# A nanobody against ribosomal silencing factor RsfS

The binder covers a surface of the Micrococcaceae ribosomal silencing factor RsfS where helices and loops adjoin a β-sheet, mixing aromatic and aliphatic side chains with charged ones. Every structure and outcome here is predicted by computation; none is measured.

Target: MGAHADSIALVHAAALAASEKKAENQVALDVADRLGVTDAFLIVSGSSEPQVNAIVDEIQAKLLEKFDLRPVRREGFGMGRWVLLDYGDVVVHVQHQEDRVFYALERLWADCPVIDLPTEVAQEQH

Starting nanobody: QLQLVESGGGLVQAGGSLRLSCTASGSYDRIGWFRQGPGKEREFVAYIESESGSTYYADSVKGRFTISRDNAKNTLYLQMNSLKSEDTAVYYCAAAQLGPYGSIVWGKGTRVTVSS

A model of the two together, with the target as the first chain:
Amino acid sequence: MGAHADSIALVHAAALAASEKKAENQVALDVADRLGVTDAFLIVSGSSEPQVNAIVDEIQAKLLEKFDLRPVRREGFGMGRWVLLDYGDVVVHVQHQEDRVFYALERLWADCPVIDLPTEVAQEQH
Amino acid sequence: QLQLVESGGGLVQAGGSLRLSCTASGSYDRIGWFRQGPGKEREFVAYIESESGSTYYADSVKGRFTISRDNAKNTLYLQMNSLKSEDTAVYYCAAAQLGPYGSIVWGKGTRVTVSS
């Protein structure tokens, strides 16, 4: 069991979009066995509120362009701190780096398998 | 719904001390302090993990600030010593609640002004 190939493709596209806006600390987690409805989380960071908003905008633009997908739900949009984009099978978290220090989602899900990200993304991470 | 109420802010001279309080109306997994100075973004200050009691501090406040809790009163404290003008900010209590997607609850903030 595990995240479906379609969900992994969404994660990869979102991660590449986030990299175009210089997102940091990108982590993708296979949560399919824990949540059932959601296959994967992508968690990325920005170093400023405007950068968080830019990352969010680029991810949405890319997933709309490539997959004709819009989020079914958004939380925190426009605030530049912690934005959740829920695409059903994939949930994207874009966090200001300061909030990620305080609430590191990957630690709560540390026993879930990591989804490998494209080489371009991995080489750009600190 | 978890609510956080801060108190203890005020005007203090540089080199002085001040203690902030935050009373929580329920449970949480992490609780701590952020601050937002004039014209700046909100930044992390310190937190405590609920289960372990472990504390964490931003580098800018290490050795000067101490975070602590009174579990009987469900109250968080931030003891601020050796205050500097750059510590001038609105201080926010924040609590993390674990869930499938996570959440942070924010207080209204309490203002600290450090005068020279």

Numbering runs sequentially along each chain and follows no antibody scheme. Each candidate makes replacements in the best binder so far, called the reference, and is compared with it.

Candidate 1. The replacements are p.Gly32Ile, just after the binder's first variable loop (CDR1), and p.Ala96Ile, in its third (CDR3). Gly32 grazes target Phe102, while Ala96 rests against target Phe102 and Tyr103. The pair sharply lowers predicted affinity. No reliable binding arrangement emerges, perhaps because branched side chains crowd the target's rings.

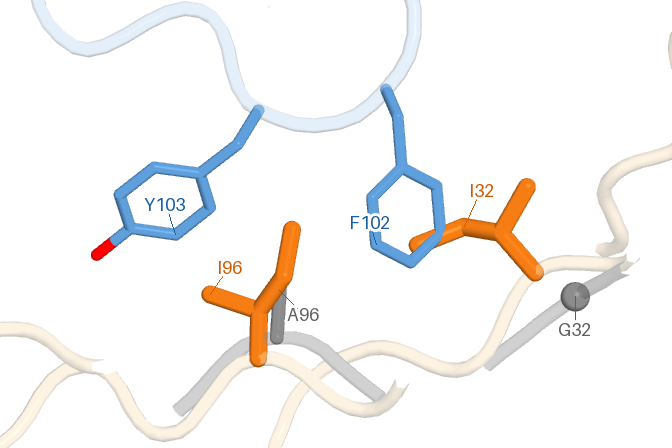
Replacements p.Gly32Ile and p.Ala96Ile, overlaid on the reference pose by target Phe102 and Tyr103, with old side chains gray, new ones orange and target residues blue. The close-ups each come from a single predicted structure, whose polar contacts are dashed; the text goes by what most predictions agree on, which may be fewer bonds.

Candidate 2. Framework Tyr47 and Ala94, at the base of CDR3, both lie against target Phe102. If p.Tyr47Met and p.Ala94Leu are introduced, binding is expected to weaken greatly. The binder's position becomes uncertain; lost aromatic contact or added bulk could be responsible.

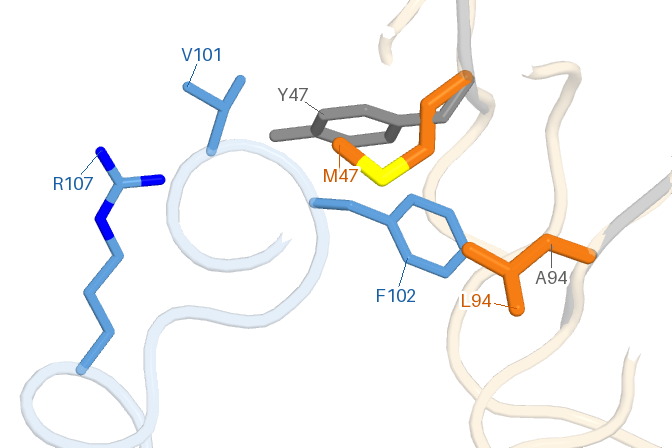
Replacements p.Tyr47Met and p.Ala94Leu, overlaid on the reference pose by target Val101, Phe102 and Arg107.

Candidate 3. In CDR3, p.Leu98Lys changes a residue touching target Tyr103 and Leu108, and p.Gly102Leu one that skims target Trp82 and Tyr103. For this variant, computed affinity declines steeply, with no dependable complex to inspect. Lysine may suit these largely nonpolar neighbors poorly, or the loop may need its glycine.

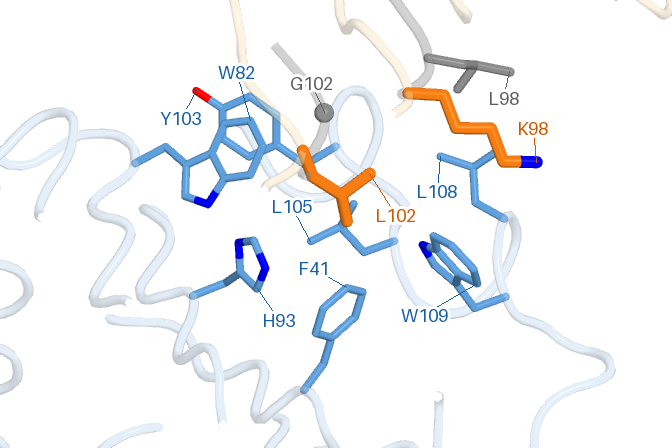
Replacements p.Leu98Lys and p.Gly102Leu with target Trp82, Tyr103, Leu105 and Leu108.

Candidate 4. Binder Tyr47 contacts target Phe102, while Tyr101 in CDR3 hydrogen-bonds to target Thr38 and lies against target Phe41 and Val91. When p.Tyr47Leu and p.Tyr101Asp are introduced, the modelled complex is far weaker and its geometry unresolved. Both rings are gone, and aspartate is probably costly to bury on a nonpolar patch, though the effects cannot be separated.

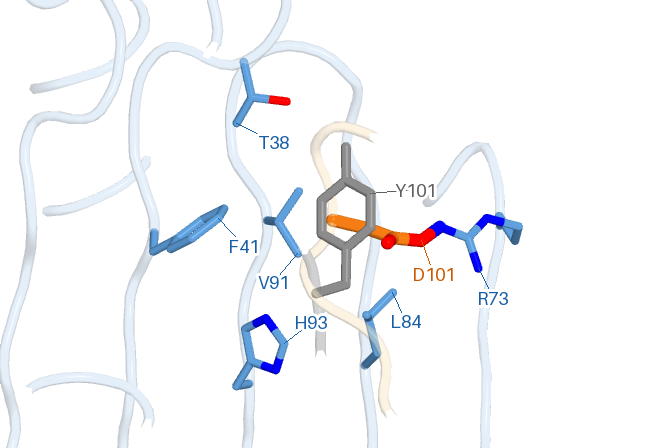
Replacement p.Tyr101Asp with target Thr38, Phe41 and Val91.

Candidate 5. Next come p.Pro100Asp and p.Ile104Gly in CDR3. Pro100 lightly touches target Leu35, Phe41 and Trp109; Ile104 nestles among target Trp82, Phe102 and Tyr103. Together the replacements greatly reduce predicted affinity, and the binder cannot be placed with confidence. Each could loosen the loop while removing hydrophobic surface.

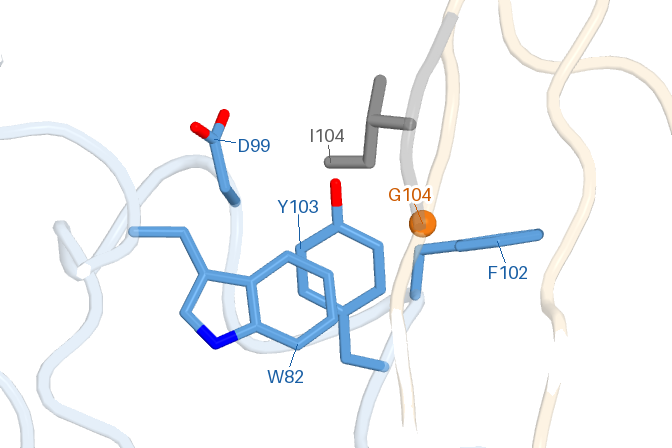
Replacement p.Ile104Gly with target Trp82, Asp99, Phe102 and Tyr103.

Candidate 6. Binder Ala95 makes marginal contact with target Phe102, as binder Gly102 does with target Trp82 and Tyr103. If p.Ala95Leu and p.Gly102Trp are made, binding is predicted to weaken severely. No trustworthy fit results, suggesting that light contact need not mean spare room.

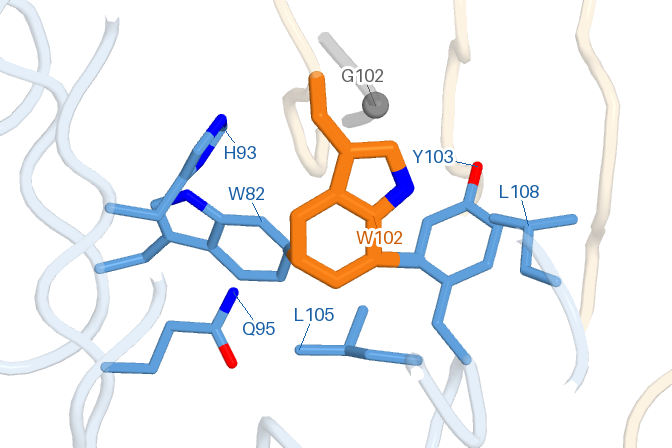
Replacement p.Gly102Trp with target Trp82, His93, Tyr103 and Leu105.

Candidate 7. Alone, p.Gly102Ala adds just a methyl group to the glycine beside target Trp82 and Tyr103. For this variant, modelled affinity falls sharply, and the contacts cannot be assigned. The loop probably needs either the tiny volume of glycine or its unusual backbone angles, which would also fit the leucine and tryptophan results.

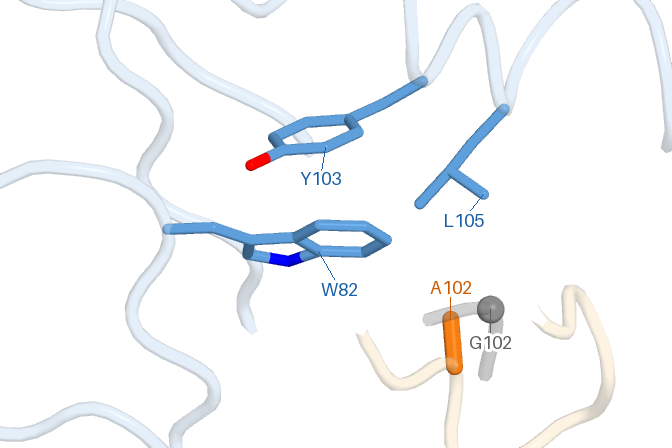
Replacement p.Gly102Ala with target Trp82, Tyr103 and Leu105.

Candidate 8. Binder Ala94 sits against target Phe102, and binder Ser103, in CDR3, brushes target Trp82 and Tyr103. When p.Ala94Lys and p.Ser103Tyr are introduced, the predicted complex is much weaker and has no settled arrangement. A long, charged lysine beside the phenyl ring is a plausible cause, although the tyrosine may contribute.

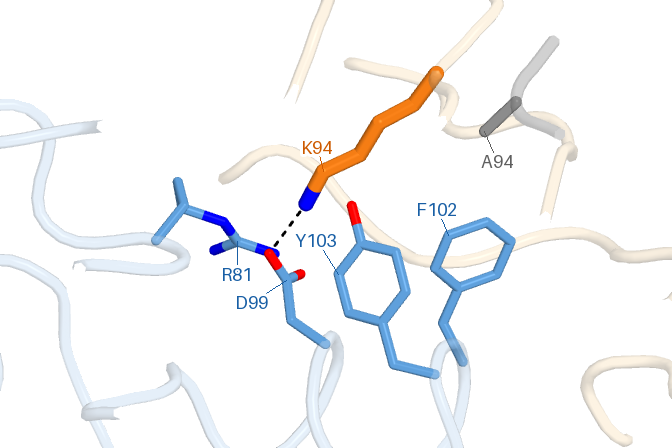
Replacement p.Ala94Lys with target Arg81, Asp99, Phe102 and Tyr103.

Candidate 9. The replacements p.Ile31Tyr and p.Ser103Asn alter residues in glancing contact, the first with target Phe102 and the second with target Trp82 and Tyr103. The pair raises predicted affinity, and this candidate succeeds the starting nanobody as the reference. Both contacts stay light, but binder Tyr56 now meets target Val101, and binder Pro100 settles against target Trp109. A small shift in fit may be involved; neither replacement can be credited alone.

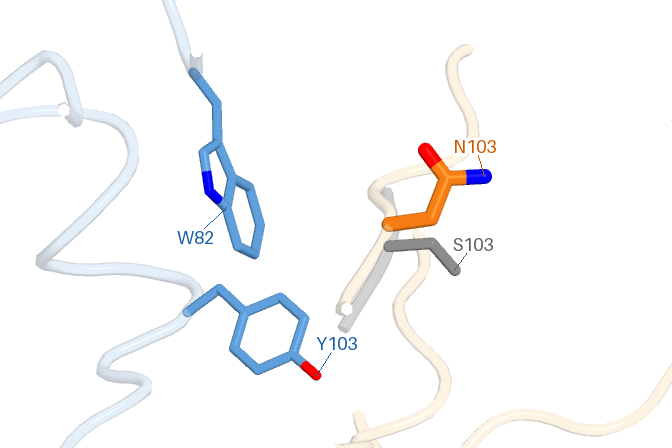
Replacement p.Ser103Asn with target Trp82 and Tyr103.

Candidate 10. The single replacement p.Ala94Phe puts a ring where a methyl group meets target Phe102. If it is introduced, binding is expected to weaken greatly. No credible complex forms, as with the leucine and lysine variants here, so the space probably admits only a small side chain.

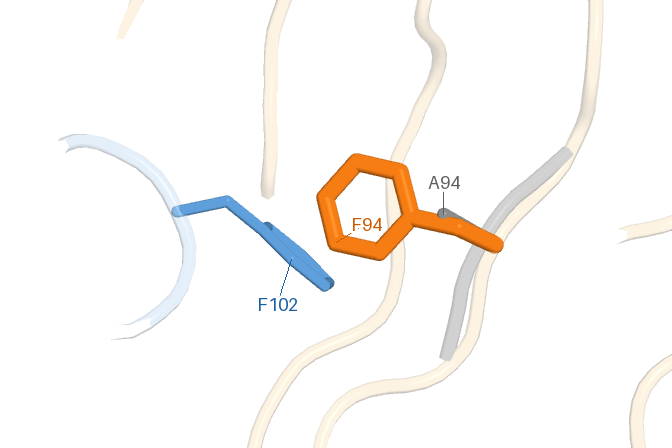
Replacement p.Ala94Phe, overlaid on the reference pose by target Phe102.

Candidate 11. Here p.Tyr31Ile restores the original residue where tyrosine grazes target Phe102, and p.Gly99Asp changes a CDR3 glycine whose backbone hydrogen-bonds to target Tyr103. For this variant, computed affinity improves, giving a new reference with Ile31, Asp99 and Asn103. Both positions keep their contacts. Binder Asp29 gains a salt bridge to target Arg107, while binder Arg30 leans on that arginine and hydrogen-bonds to the backbone of target Val101. Binder Phe34 and Phe44 lose contact with target Asp99 and Val101, respectively, and the like charges of binder Arg42 and target Arg81 separate. The benefit thus appears indirect.

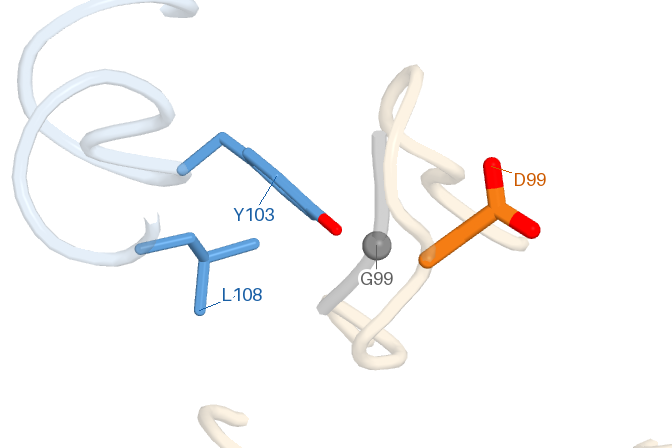
Replacement p.Gly99Asp with target Tyr103 and Leu108.

Candidate 12. Asp29, in CDR1, pairs with target Arg107, and binder Ile104 contacts target Trp82, Phe102 and Tyr103. When p.Asp29Tyr and p.Ile104Pro are introduced, the modelled complex is weaker. Tyr29 hydrogen-bonds to the backbone of target Tyr103 and touches target Leu108; target Arg107 gains a salt bridge with binder Glu49 but no longer rests against binder Arg30. Pro104 retains only target Trp82, binder Ala96 leaves target Phe102, and binder Gln97 loses its backbone hydrogen bond to target Tyr103. Proline may cover the aromatic cluster poorly and distort CDR3.

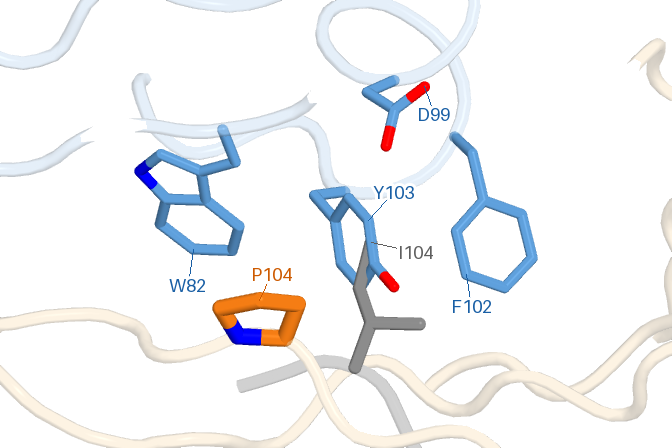
Replacement p.Ile104Pro with target Trp82, Asp99, Phe102 and Tyr103.

Candidate 13. The replacement p.Asp29Glu lengthens the acid paired with target Arg107, while p.Ala94Phe enlarges the residue against target Phe102. The combination drastically lowers predicted affinity and leaves the binding geometry undefined. Phe94 probably suffices to explain this, given candidate 10, so little is learned about glutamate.

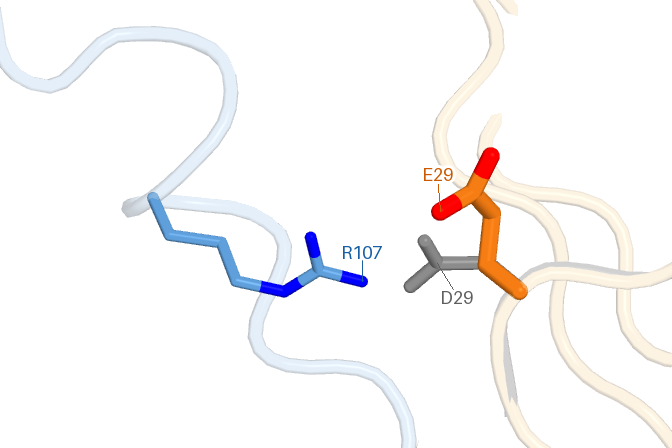
Replacement p.Asp29Glu, overlaid on the reference pose by target Arg107.

Candidate 14. Binder Arg30 hydrogen-bonds to the backbone of target Val101 and Phe102 and lies against target Phe102 and Arg107, despite the latter's like charge. Binder Gln97 makes a backbone hydrogen bond to target Tyr103. If p.Arg30Val and p.Gln97Arg are introduced, binding is predicted to be far weaker, with no reliable placement. Valine cannot supply arginine's side-chain hydrogen bonds, a likely cost, but Arg97 may also interfere.

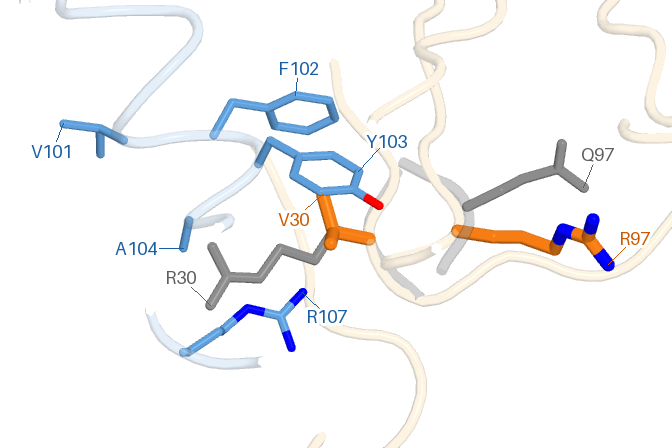
Replacements p.Arg30Val and p.Gln97Arg, overlaid on the reference pose by target Val101, Phe102, Tyr103 and Arg107.

Candidate 15. Binder Tyr101 touches target Leu35, Phe41 and Val91 and hydrogen-bonds to target Thr38. For the p.Tyr101Trp variant, computed affinity declines. Tryptophan keeps Phe41 and Val91 but loses Leu35 and the hydrogen bond. Elsewhere, binder Ile104 gains contact with target Asp99, and binder Arg30 no longer rests on target Arg107. The site seems to favor tyrosine's shape and hydroxyl over a larger ring.

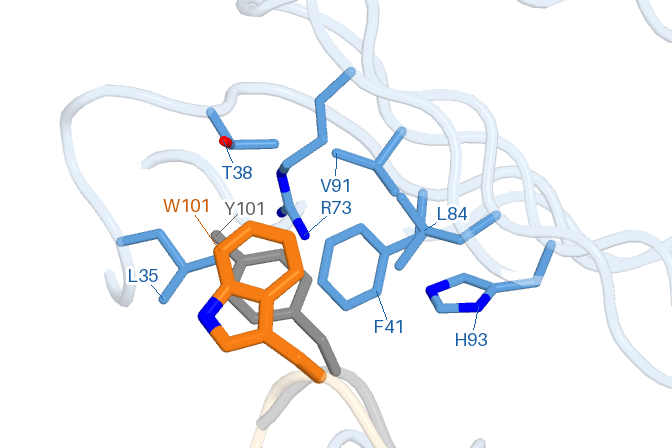
Replacement p.Tyr101Trp with target Leu35, Thr38, Phe41 and Val91.

Candidate 16. Binder Gly32 just reaches target Phe102, and binder Ala96 abuts target Phe102 and Tyr103. When p.Gly32Leu and p.Ala96Met are introduced, the predicted complex is much weaker and its structure uncertain. These side chains are more flexible than the isoleucines of candidate 1, so size at one or both positions is the likely problem.

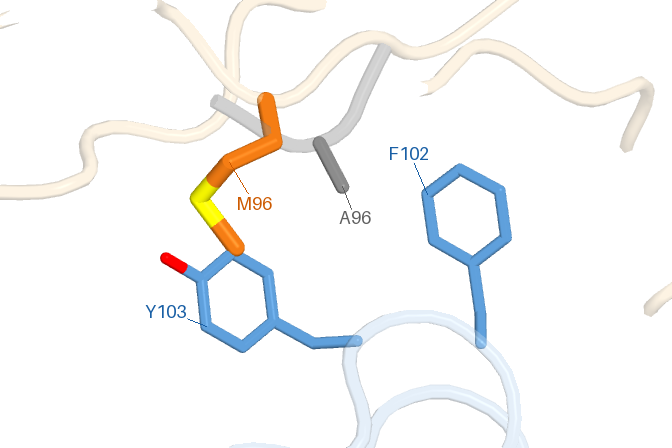
Replacement p.Ala96Met, overlaid on the reference pose by target Phe102 and Tyr103.

Candidate 17. On its own, p.Asp29Tyr replaces the salt-bridge partner of target Arg107. It raises predicted affinity and is carried forward. Tyr29 lies against target Tyr103 and hydrogen-bonds to its backbone. Target Arg107 again pairs with binder Glu49 and loses its packing with binder Arg30. The binder apparently gains an aromatic contact while another acid takes over the salt bridge, which points to proline as the liability in candidate 12.

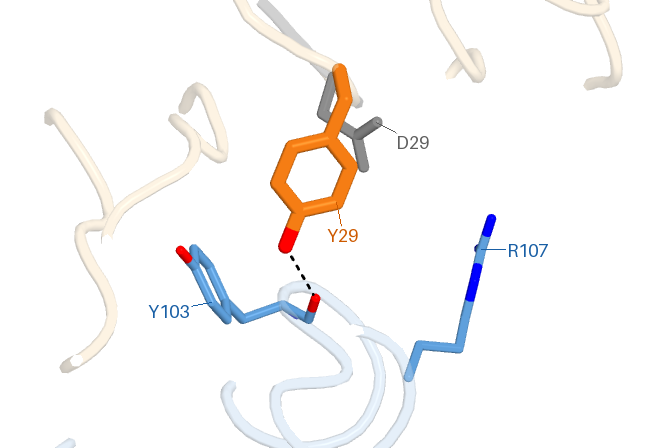
Replacement p.Asp29Tyr with target Tyr103 and Arg107.

Candidate 17 is the best design overall and is predicted to bind far better than the starting nanobody. It carries p.Asp29Tyr, p.Gly99Asp and p.Ser103Asn.

Final nanobody: QLQLVESGGGLVQAGGSLRLSCTASGSYYRIGWFRQGPGKEREFVAYIESESGSTYYADSVKGRFTISRDNAKNTLYLQMNSLKSEDTAVYYCAAAQLDPYGNIVWGKGTRVTVSS

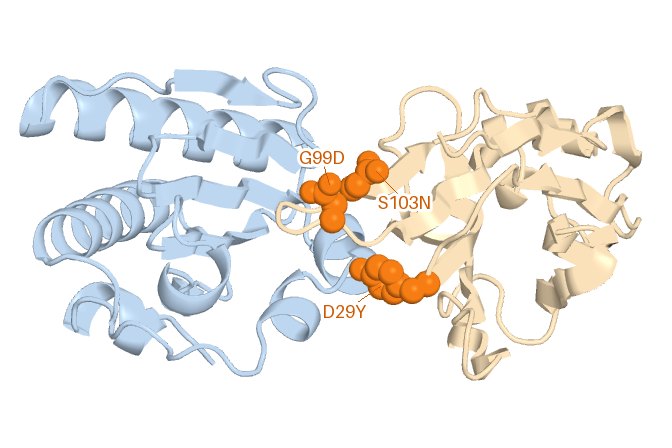
The whole final complex, with the target pale blue, the binder pale orange and side chains that differ from the start as orange spheres.

The predictions favor a binder that closely encloses target Phe102 and Tyr103. Small binder residues, Gly32, Ala94 and Ala96, appear to leave room for these rings, while binder Phe34, Tyr47 and Ile104 supply hydrophobic walls and CDR3 adds backbone hydrogen bonds. In CDR1, Tyr29 and Arg30 combine packing with hydrogen bonds to the target's backbone, and the binder's acidic Glu49 pairs with target Arg107. At the neighboring patch around target Phe41, binder position 101 favors tyrosine, whose hydroxyl can reach target Thr38. Binder Asp99 and Asn103 accompany predicted gains, though neither is tested alone.

The clearest changes to avoid are bulk at binder position 94 and even a methyl group on binder Gly102. Paired replacements also argue, less directly, against enlarging binder positions 32 and 96, giving up Arg30 or Ile104, and putting charges in place of Leu98, Pro100 or Tyr101.